Q: How does an antibody grip a site where positive and negative side chains sit close together on loops, beside exposed hydrophobic ones? Covering a charge costs it its water, so the binder has to supply polar partners while also fitting the greasy parts. The target is a dinitrogenase iron-molybdenum cofactor biosynthesis domain-containing protein from Thermococcaceae, and the binder is an antibody Fv.

Target: MHIVVATTRGGLDDFVSQHFGRAQTFTVVDVDESGNITDVRVVPNPAHSAPRAAGIQAAQFCIDNGANAVIAGTFGPNASQVLQTAGIKFISVPPMMTVEQAIKTFLHEEL

Starting binder: VH: QVQLQESGPGLVAPSQSLSITCTVSGFSIINKDINWVRQPPGKGLEWLGMIINEVQKSYNSALKSRLSISKDNSKSQVFLKMNSLHTDDTARYYCARQRRAGLAYWGQGTTVTVSS VL: DIVLTQSPASLSASVGETVTITCRASGNIDNKLAWYQQKQGKSPQLLVYYASRLADGVPSRFSGSGSGTQYSLKINSLQPDDFGSYYCQHSYNLPSTFGGGTKLEIK

This is the structural model for those sequences.
């Protein structure tokens, strides 16, 4: 399972970014069938500096990279529609939640 | 109990290389954000770099050509290497864990003197 | 790279006074700003993370504030144990940087 989390610096220890579309990076977390984290990668979000439609571009980037789920603080209406149409689960989390906490919370509810 | 402990060579000649080991206990370093910071005598803190894993690393922009950070998860160790040493590299070197937008856990540091 | 400008560079104050140290970032760091205290001969210690959250065991007379590019550390009722150096650091993106430091001396 590929879970994409909006971040700035990135990594399991970073906080989830409040805004999906203009997040500086995405932290991509791979999870096995038992719910164990098997890989962590931090990739630049190409939409961070987009002049317009950052939410749509960020959502398309997640689709193109095979995301099964996306986690951020908030999702704009355009990003939400793109992710929903693609059948990608998107989850809002409260402020000051780390990537690791958000992944564990998501997995506990899904598995 | 969380502990980070640096060990290094103490005294090193100019133009040679520096190797420092950070040994960690009390948490797993697997995919954790471990940072290196140095402090020259009487001066401020200077961020040197970080490692999460062998794919995800970053270095101080001015020093990146001379720095290498690596880790051995099975030994719970993180390594700093610096090449082409100058006397200005004389400093106390720290490893620290980045967590929740701060360096929450620090080692005691190890002093490295670069002198002929 | 984001540059942190810390002021003042040095500060003298008496026990019981209130002091404020500032940290200005060259770009938005979205509250990913930490404050550290370093006493002479010791490792730095985290005081504040995420601009305003006190680290465990830090006295409530310390407080952090700010947003965007402007941040402050306030120390109320200065104690003898509070003198030393103070540093801000951002963890918004990479590379991370520190401010230049503030040396707090007791009169």
């Amino acid at each position: 399972m590929h879970i994409v989390v909006a971040t700035t610096r990135g990594g399991l220890d970073d906080f989830v970014s409040q805004h999906f579309g203009r997040a500086q990076t995405f932290t991509v977390v791979d999870v096995d069938e038992s719910g164990n984290i098997t890989d962590v990668r931090v990739v630049p979000n190409p939409a961070h500096s987009a002049p317009r439609a950052a939410g749509i571009q960020a959502a398309q980037f997640c689709i193109d990279n095979g995301a099964n789920a996306v986690i951020a603080g908030t999702f704009g209406p355009n990003a939400s529609q793109v992710l929903q149409t693609a059948g990608i689960k998107f989850i809002s989390v409260p402020p000051m939640m780390t990537v690791e906490q958000a992944i564990k919370t998501f997995l506990h509810e899904e598995l | 109990q969380v502990q980070l402990q640096e060990s290094g060579p103490g005294l090193v000649a100019p133009s040679q290389s520096l190797s420092i080991t950070c040994t960690v206990s009390g948490f797993s370093i697997i995919n954790k954000d471990i940072n290196w910071v140095r402090q020259p005598p009487g001066k401020g803190l200077e961020w040197l770099g970080m490692i999460i894993n062998e794919v995800q690393k970053s270095y101080n922009s001015a020093l990146k050509s001379r720095l290498s950070i690596s880790k051995d998860n099975s030994k719970s160790q993180v390594f700093l290497k610096m090449n082409s040493l100058h006397t200005d590299d004389t400093a106390r070197y720290y490893c620290a864990r980045q967590r929740r937008a701060g360096l929450a856990y620090w080692g005691q540091g190890t002093t490295v003197t670069v002198s002929s | 790279d984001i540059v942190l400008t810390q002021s003042p560079a040095s500060l003298s104050a008496s026990v019981g006074e209130t002091v404020t140290i500032t940290c200005r970032a060259s770009g938005n760091i979205d509250n990913k700003l930490a404050w550290y205290q370093q006493k002479q001969g010791k490792s730095p210690q985290l005081l504040v993370y995420y601009a305003s959250r006190l680290a465990d065991g830090v006295p409530s007379r310390f407080s952090g504030s700010g947003s965007g590019t402007q941040y402050s550390l306030k120390i109320n009722s200065l104690q003898p144990d509070d003198f030393g150096s103070y540093y801000c650091q951002h963890s918004y993106n990479l590379p991370s940087t520190f401010g230049g430091g503030t040396k707090l001396e007791i009169k």

A: All structures here are computed, and so is every verdict on binding; nothing is measured. HC and LC mark the binder's heavy and light chains, each numbered sequentially, and residues without a chain label belong to the target. Each variant is built on and compared with the template, the best design so far.

Q: HC Val55, in CDR-H2, has no steady target contact, while LC Leu94, in CDR-L3, rests against Arg9. Are HC Val55Phe and LC Leu94Ser together bad news for predicted binding?

A: Yes, very bad news, and no reliable complex emerges. Serine may cover too little of Arg9, or phenylalanine may disturb its loop, but the effects can't be separated.

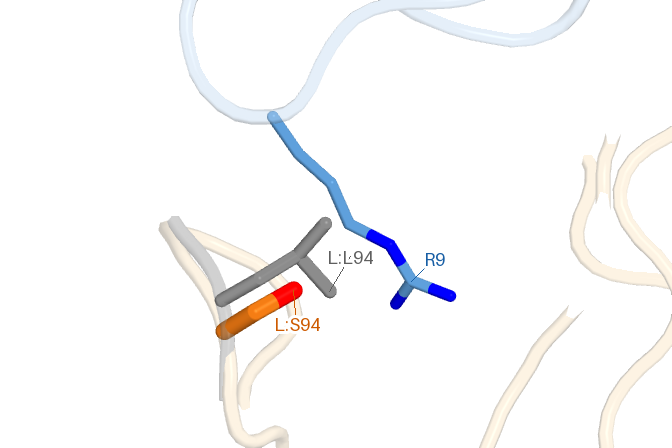
LC Leu94Ser beside Arg9, with the old side chain gray, the new one orange and target residues blue. In every panel, a dashed line is a polar contact in that particular model; the description keeps to bonds found in a majority of the models.

Q: Framework residue LC Tyr49 grazes Phe15 and Met96. LC Tyr92 lies against Thr8 and Gln24 and makes backbone hydrogen bonds with Thr8 and Arg9. Would adopting LC Tyr49Ile with LC Tyr92Phe improve predicted binding?

A: No, it's a large predicted setback, with the binding position uncertain. One site loses an aromatic ring and both lose a hydroxyl, so either could be responsible.

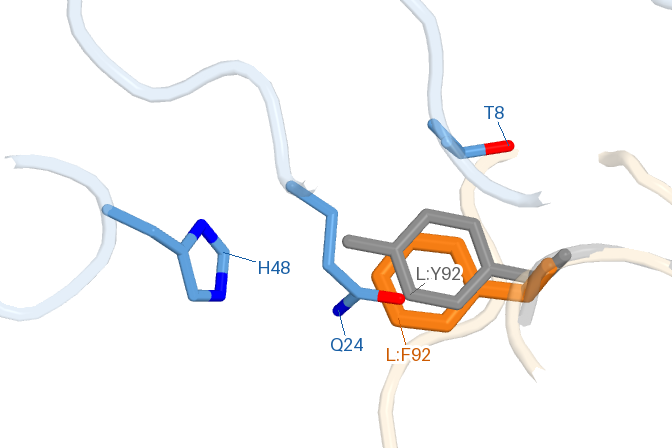
LC Tyr92Phe near Thr8, Gln24 and His48, overlaid on the template's pose.

Q: HC Gln98, in CDR-H3, lies against Arg9. Is the HC Gln98Asp variant expected to bind less well than the template?

A: Yes, far less well, and it has no dependable pose. Aspartate looks a natural partner for arginine, but Arg9 already pairs with HC Asp33. A second carboxylate may lose its water for little return.

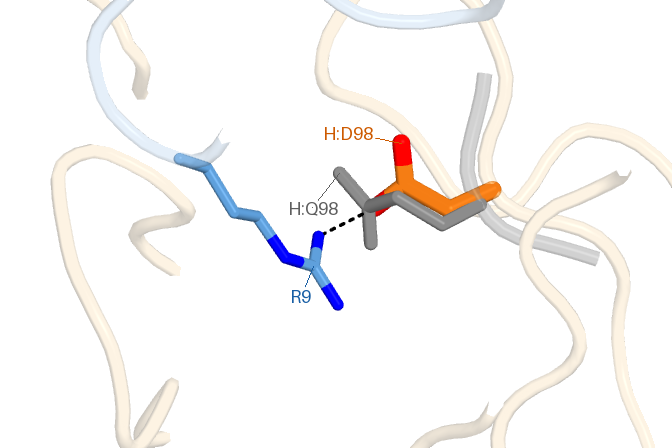
HC Gln98Asp beside Arg9.

Q: HC Ala101, also in CDR-H3, touches Phe15. Does HC Ala101Val weaken the modelled interaction?

A: Yes, greatly, leaving the arrangement of the complex in doubt. Valine suits an aromatic neighbour chemically, so the likelier trouble is room for its branched side chain.

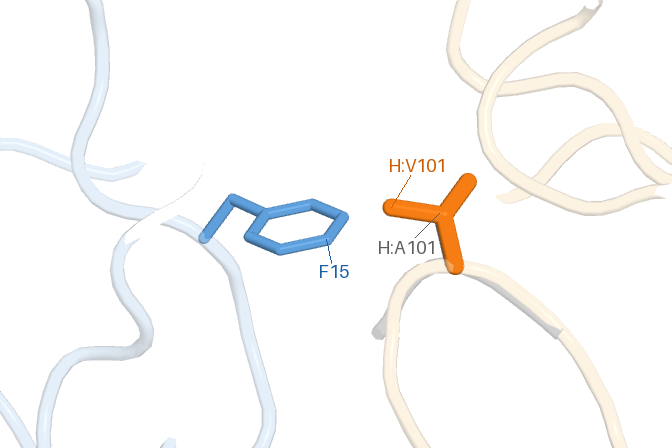
HC Ala101Val near Phe15, overlaid on the template's pose.

Q: HC Met50 brushes Arg9. HC Arg100 lies against Phe15 and Thr98, and its backbone hydrogen-bonds to that of Asp13. Is HC Met50Asp with HC Arg100Met bad news?

A: Yes, predicted binding falls sharply, with no trustworthy pose. Together they remove a positive charge and add a negative one, which may sit poorly near Asp13 and Asp14, though neither can be blamed individually.

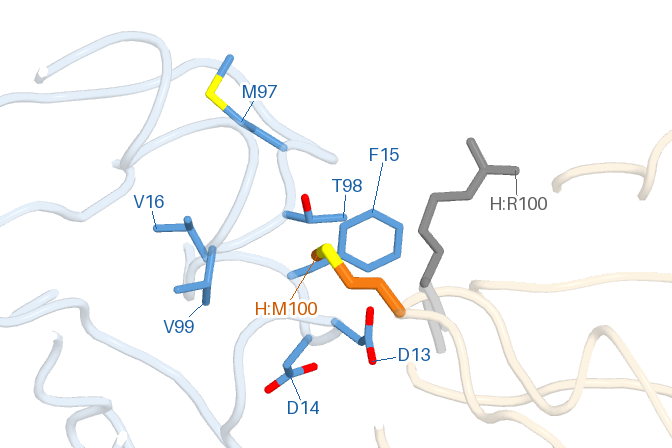
HC Arg100Met near Asp13, Phe15 and Thr98, overlaid on the template's pose.

Q: Would LC Tyr92Asn, replacing the ring that lies on Thr8 and Gln24, improve on the template?

A: No, the predicted setback is large, and the binder isn't placed with confidence. Asparagine can hydrogen-bond, but probably lacks the reach and broad face of tyrosine.

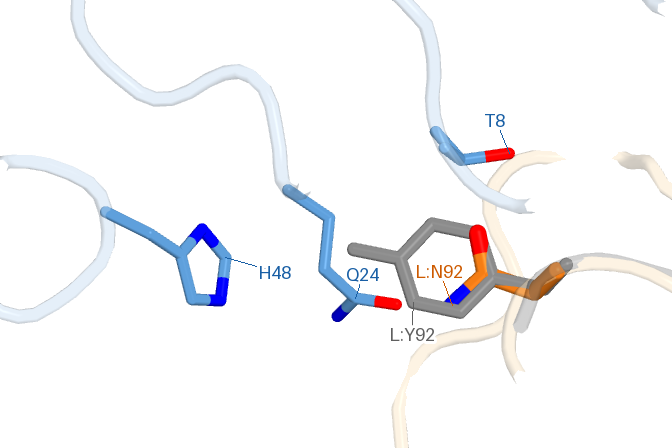
LC Tyr92Asn near Thr8, Gln24 and His48, overlaid on the template's pose.

Q: HC Ala101 meets Phe15, and LC Leu94 meets Arg9. Does a variant with HC Ala101Trp and LC Leu94Trp bind less well?

A: Yes, far less well by prediction, with no convincing complex. Crowding at HC 101 would fit the valine result, although the other tryptophan may contribute.

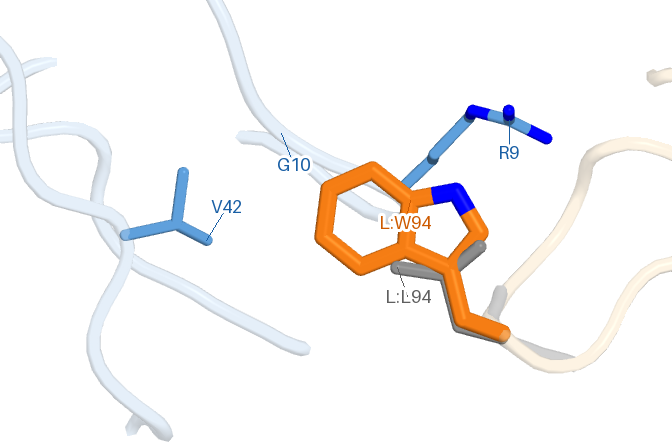
LC Leu94Trp near Arg9, Gly10 and Val42, overlaid on the template's pose.

Q: HC Asp33, in CDR-H1, forms a salt bridge with Arg9 and a backbone hydrogen bond with Asp13. LC Ser91 skims Thr8 and Arg9. Do HC Asp33Pro and LC Ser91Ile weaken the interaction?

A: Yes, the modelled interaction weakens severely, and the pose is unresolved. Proline has neither a carboxylate nor a backbone NH, a plausible cause, but isoleucine also adds bulk close to the target.

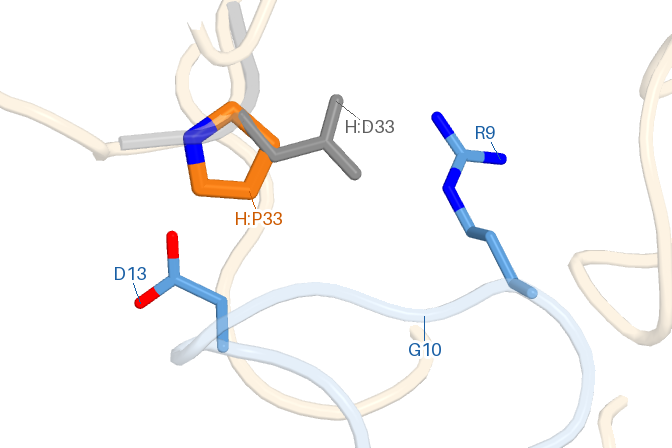
HC Asp33Pro near Arg9, Gly10 and Asp13, overlaid on the template's pose.

Q: LC Leu94 offers Arg9 only nonpolar contact. Is LC Leu94Asn bad news?

A: No, it's good news for predicted binding, and this variant becomes the template. Asparagine keeps the contact and adds a hydrogen bond to Arg9, which probably helps: it is close to leucine in size, yet polar. Elsewhere, HC Asp33 now packs against Asp13, while LC Asn93 stops packing against Gln24.

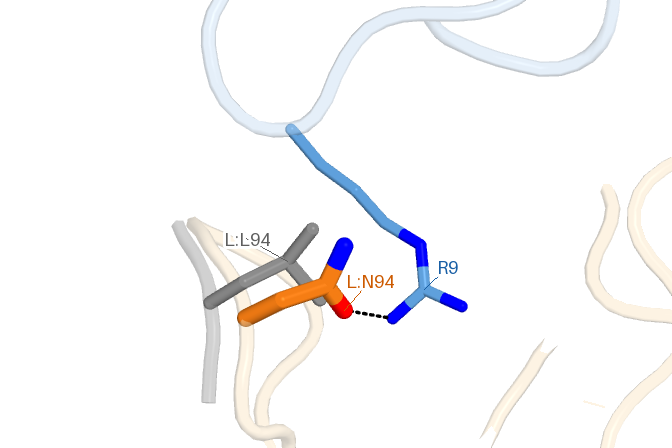
LC Leu94Asn beside Arg9.

Q: HC Ala104, in CDR-H3, has no lasting target contact, and LC Asn94 hydrogen-bonds to Arg9. Would HC Ala104Leu with LC Asn94Leu be an improvement?

A: No, it's a major predicted setback, without a credible pose. Leucine can't make that hydrogen bond, but the starting design docks with leucine at LC 94, so suspicion also falls on HC 104.

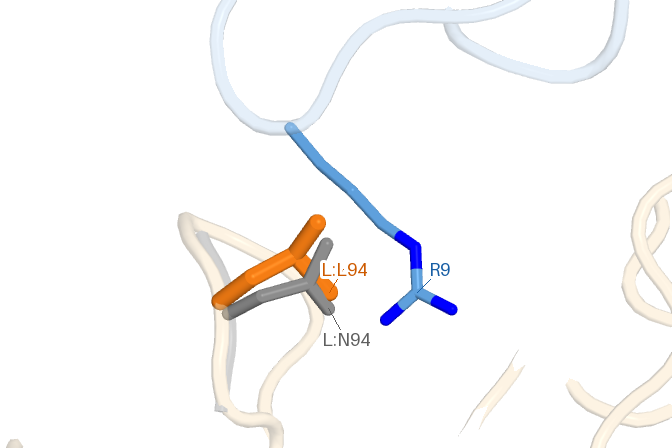
LC Asn94Leu near Arg9, overlaid on the template's pose.

Q: With LC Asn94 kept, does HC Ala104Leu alone, at that noncontacting position, bind less well?

A: Yes, predicted binding is much poorer. The leucine makes no steady target contact either, but HC Asp33 loses its packing against Asp13. The harm seems indirect, perhaps through the way CDR-H3 is seated.

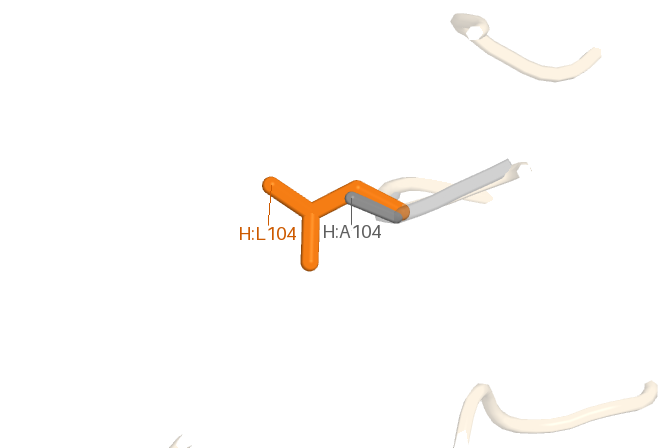
HC Ala104Leu, with no target residue close enough to draw.

Q: HC Val55 still has no steady partner on the target, and LC Asn94 bonds to Arg9. Do HC Val55Gly and LC Asn94Leu weaken the interaction?

A: No, the modelled interaction tightens greatly, and this becomes the template. The restored leucine packs against Arg9 without the hydrogen bond, and glycine makes no steady contact. Because the variant differs from the start only by HC Val55Gly, that substitution earns the credit. Direct contacts don't explain it; glycine may allow CDR-H2 a turn that larger residues strain.

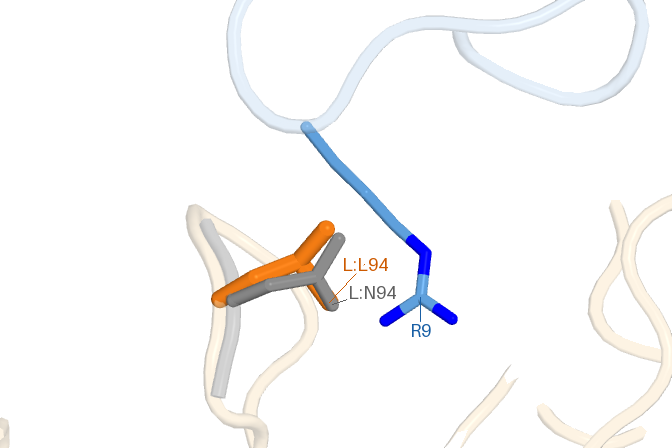
LC Asn94Leu beside Arg9.

Q: LC Tyr50, in CDR-L2, covers Phe15 and Met96. LC Tyr92 has its earlier contacts and, in this template, a hydrogen bond to Gln24. Is LC Tyr50Arg with LC Tyr92Lys bad news?

A: Yes, very bad for predicted binding, and no clear docking position remains. Flexible, charged side chains are probably poor substitutes for these rings, though their separate costs are unknown.

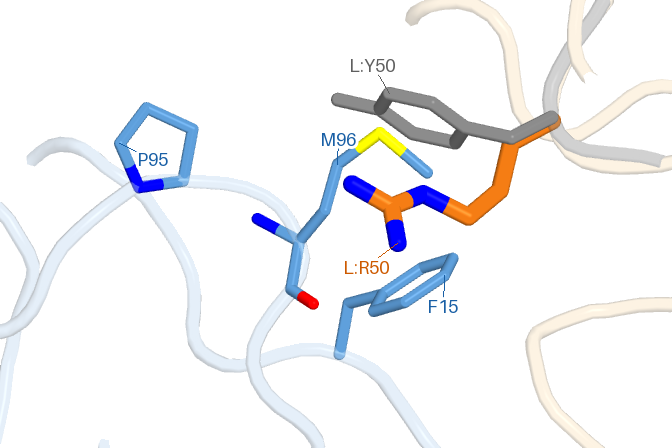
LC Tyr50Arg near Phe15, Pro95 and Met96, overlaid on the template's pose.

Q: HC Arg99 lies against Asp13, and LC Tyr49 just reaches Met96. Would HC Arg99Lys with LC Tyr49Thr improve on the template?

A: No, it's a large predicted setback. Lysine still meets Asp13, but threonine has no steady target contact, and HC Asp33 stops packing against Asp13. Arginine's shape may matter beyond its charge, or the tyrosine may support neighbouring loops.

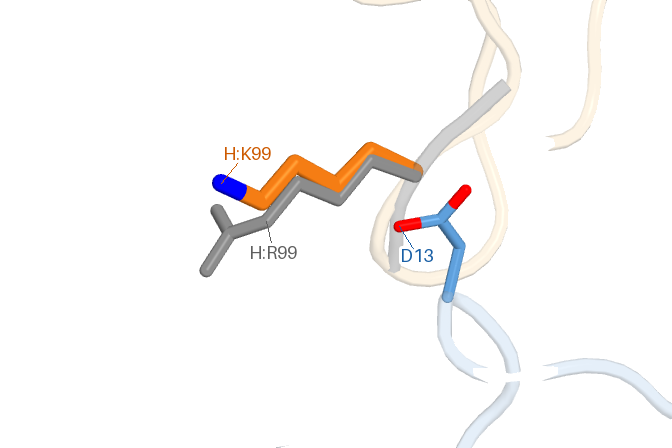
HC Arg99Lys beside Asp13.

Q: LC Tyr92 engages Thr8, Arg9 and Gln24. Does LC Tyr92Phe on its own bind less well?

A: Yes, far less well in the prediction, and the pose is unreliable. Only the hydroxyl is removed, so the ring alone appears insufficient. Hydrogen bonding near Gln24 may be what is missed.

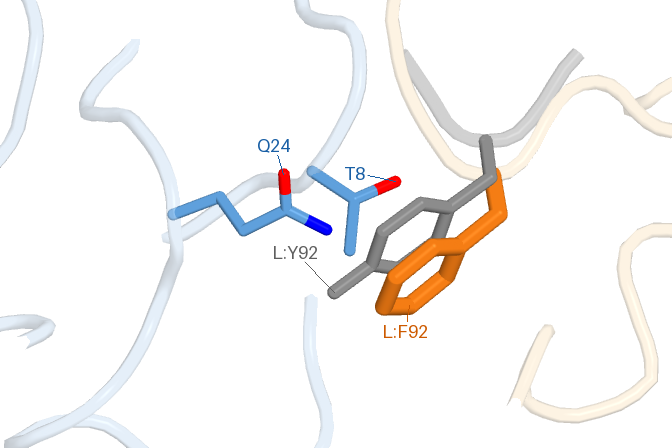
LC Tyr92Phe beside Thr8 and Gln24.

Q: HC Met50 makes only glancing contact with Arg9. Does HC Met50Tyr weaken the interaction?

A: Yes, the predicted weakening is large. Yet tyrosine packs against Arg9, and LC Lys32 gains a hydrogen bond to the Phe15 backbone. These added contacts don't explain the loss; the rigid ring may strain the binder's pocket around Arg9.

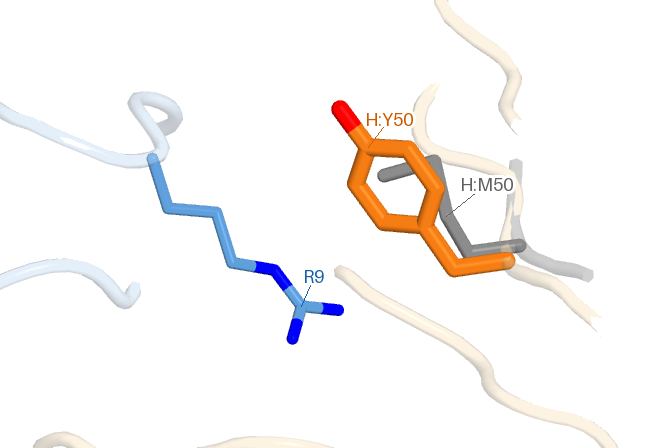
HC Met50Tyr beside Arg9.

Q: HC Ile52, in CDR-H2, lightly touches Gly10 and Gly11. Is HC Ile52Ser bad news?

A: Yes, predicted binding drops steeply, and the placement becomes uncertain. So light a contact hardly accounts for that. Isoleucine may brace its own loop or shield nearby polar bonds from water.

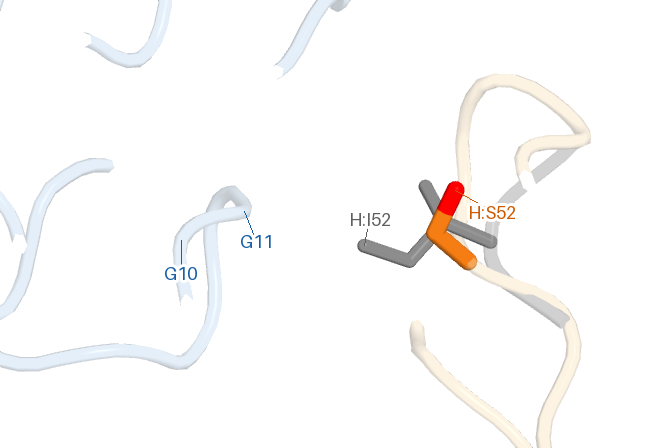
HC Ile52Ser near Gly10 and Gly11, overlaid on the template's pose.

Q: LC Tyr50 spans Phe15 and Met96. Would LC Tyr50Ile be an improvement?

A: No, a substantial predicted setback, although isoleucine still touches both. Hydrophobic contact alone seems insufficient, and a flat ring probably fits this patch better, as the arginine-containing variant also hints.

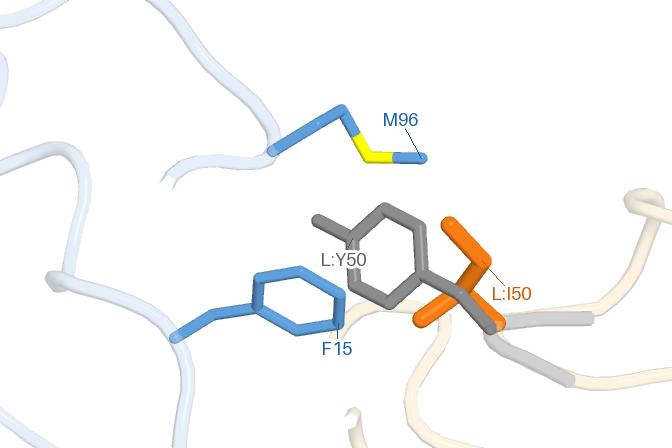
LC Tyr50Ile beside Phe15 and Met96.

Q: Which design comes out best overall?

A: The one whose only net substitution is HC Val55Gly. It is predicted to bind far better than the start, with a confidently modelled interface.

Final binder: VH: QVQLQESGPGLVAPSQSLSITCTVSGFSIINKDINWVRQPPGKGLEWLGMIINEGQKSYNSALKSRLSISKDNSKSQVFLKMNSLHTDDTARYYCARQRRAGLAYWGQGTTVTVSS VL: DIVLTQSPASLSASVGETVTITCRASGNIDNKLAWYQQKQGKSPQLLVYYASRLADGVPSRFSGSGSGTQYSLKINSLQPDDFGSYYCQHSYNLPSTFGGGTKLEIK

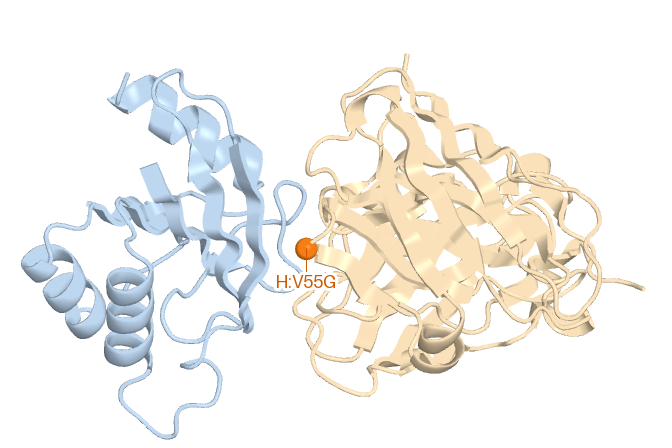
The final complex, with the target pale blue, the binder pale orange and the changed position as orange spheres.

Q: What does this target want from a binder?

A: The predictions favor a close-fitting pocket for Arg9, with an acidic partner at HC Asp33, a hydrogen bond from HC Asn35, and packing from HC Gln98 and LC Leu94. Asparagine at LC 94 also helps, but is untested alongside HC Gly55. The target's acids take positive partners: HC Arg97 for Asp13 and LC Lys32 for Asp14, while HC Arg99 and HC Arg100 add packing and backbone contact around Asp13.

Tyrosine is favored at LC 50, over Phe15 and Met96, and at LC 92, where even the hydroxyl appears to matter. HC Asn31, HC Asn53 and HC Gln56 hold the strand from Val40 to Val42. Positions with little or no contact count too: the models prefer glycine at HC 55, alanine at HC 104, methionine at HC 50 and isoleucine at HC 52.

They disfavor another acid at HC 98, extra bulk at HC 50, 101 or 104, and trading the contacting tyrosines for smaller side chains, even when a substitution keeps or adds contacts.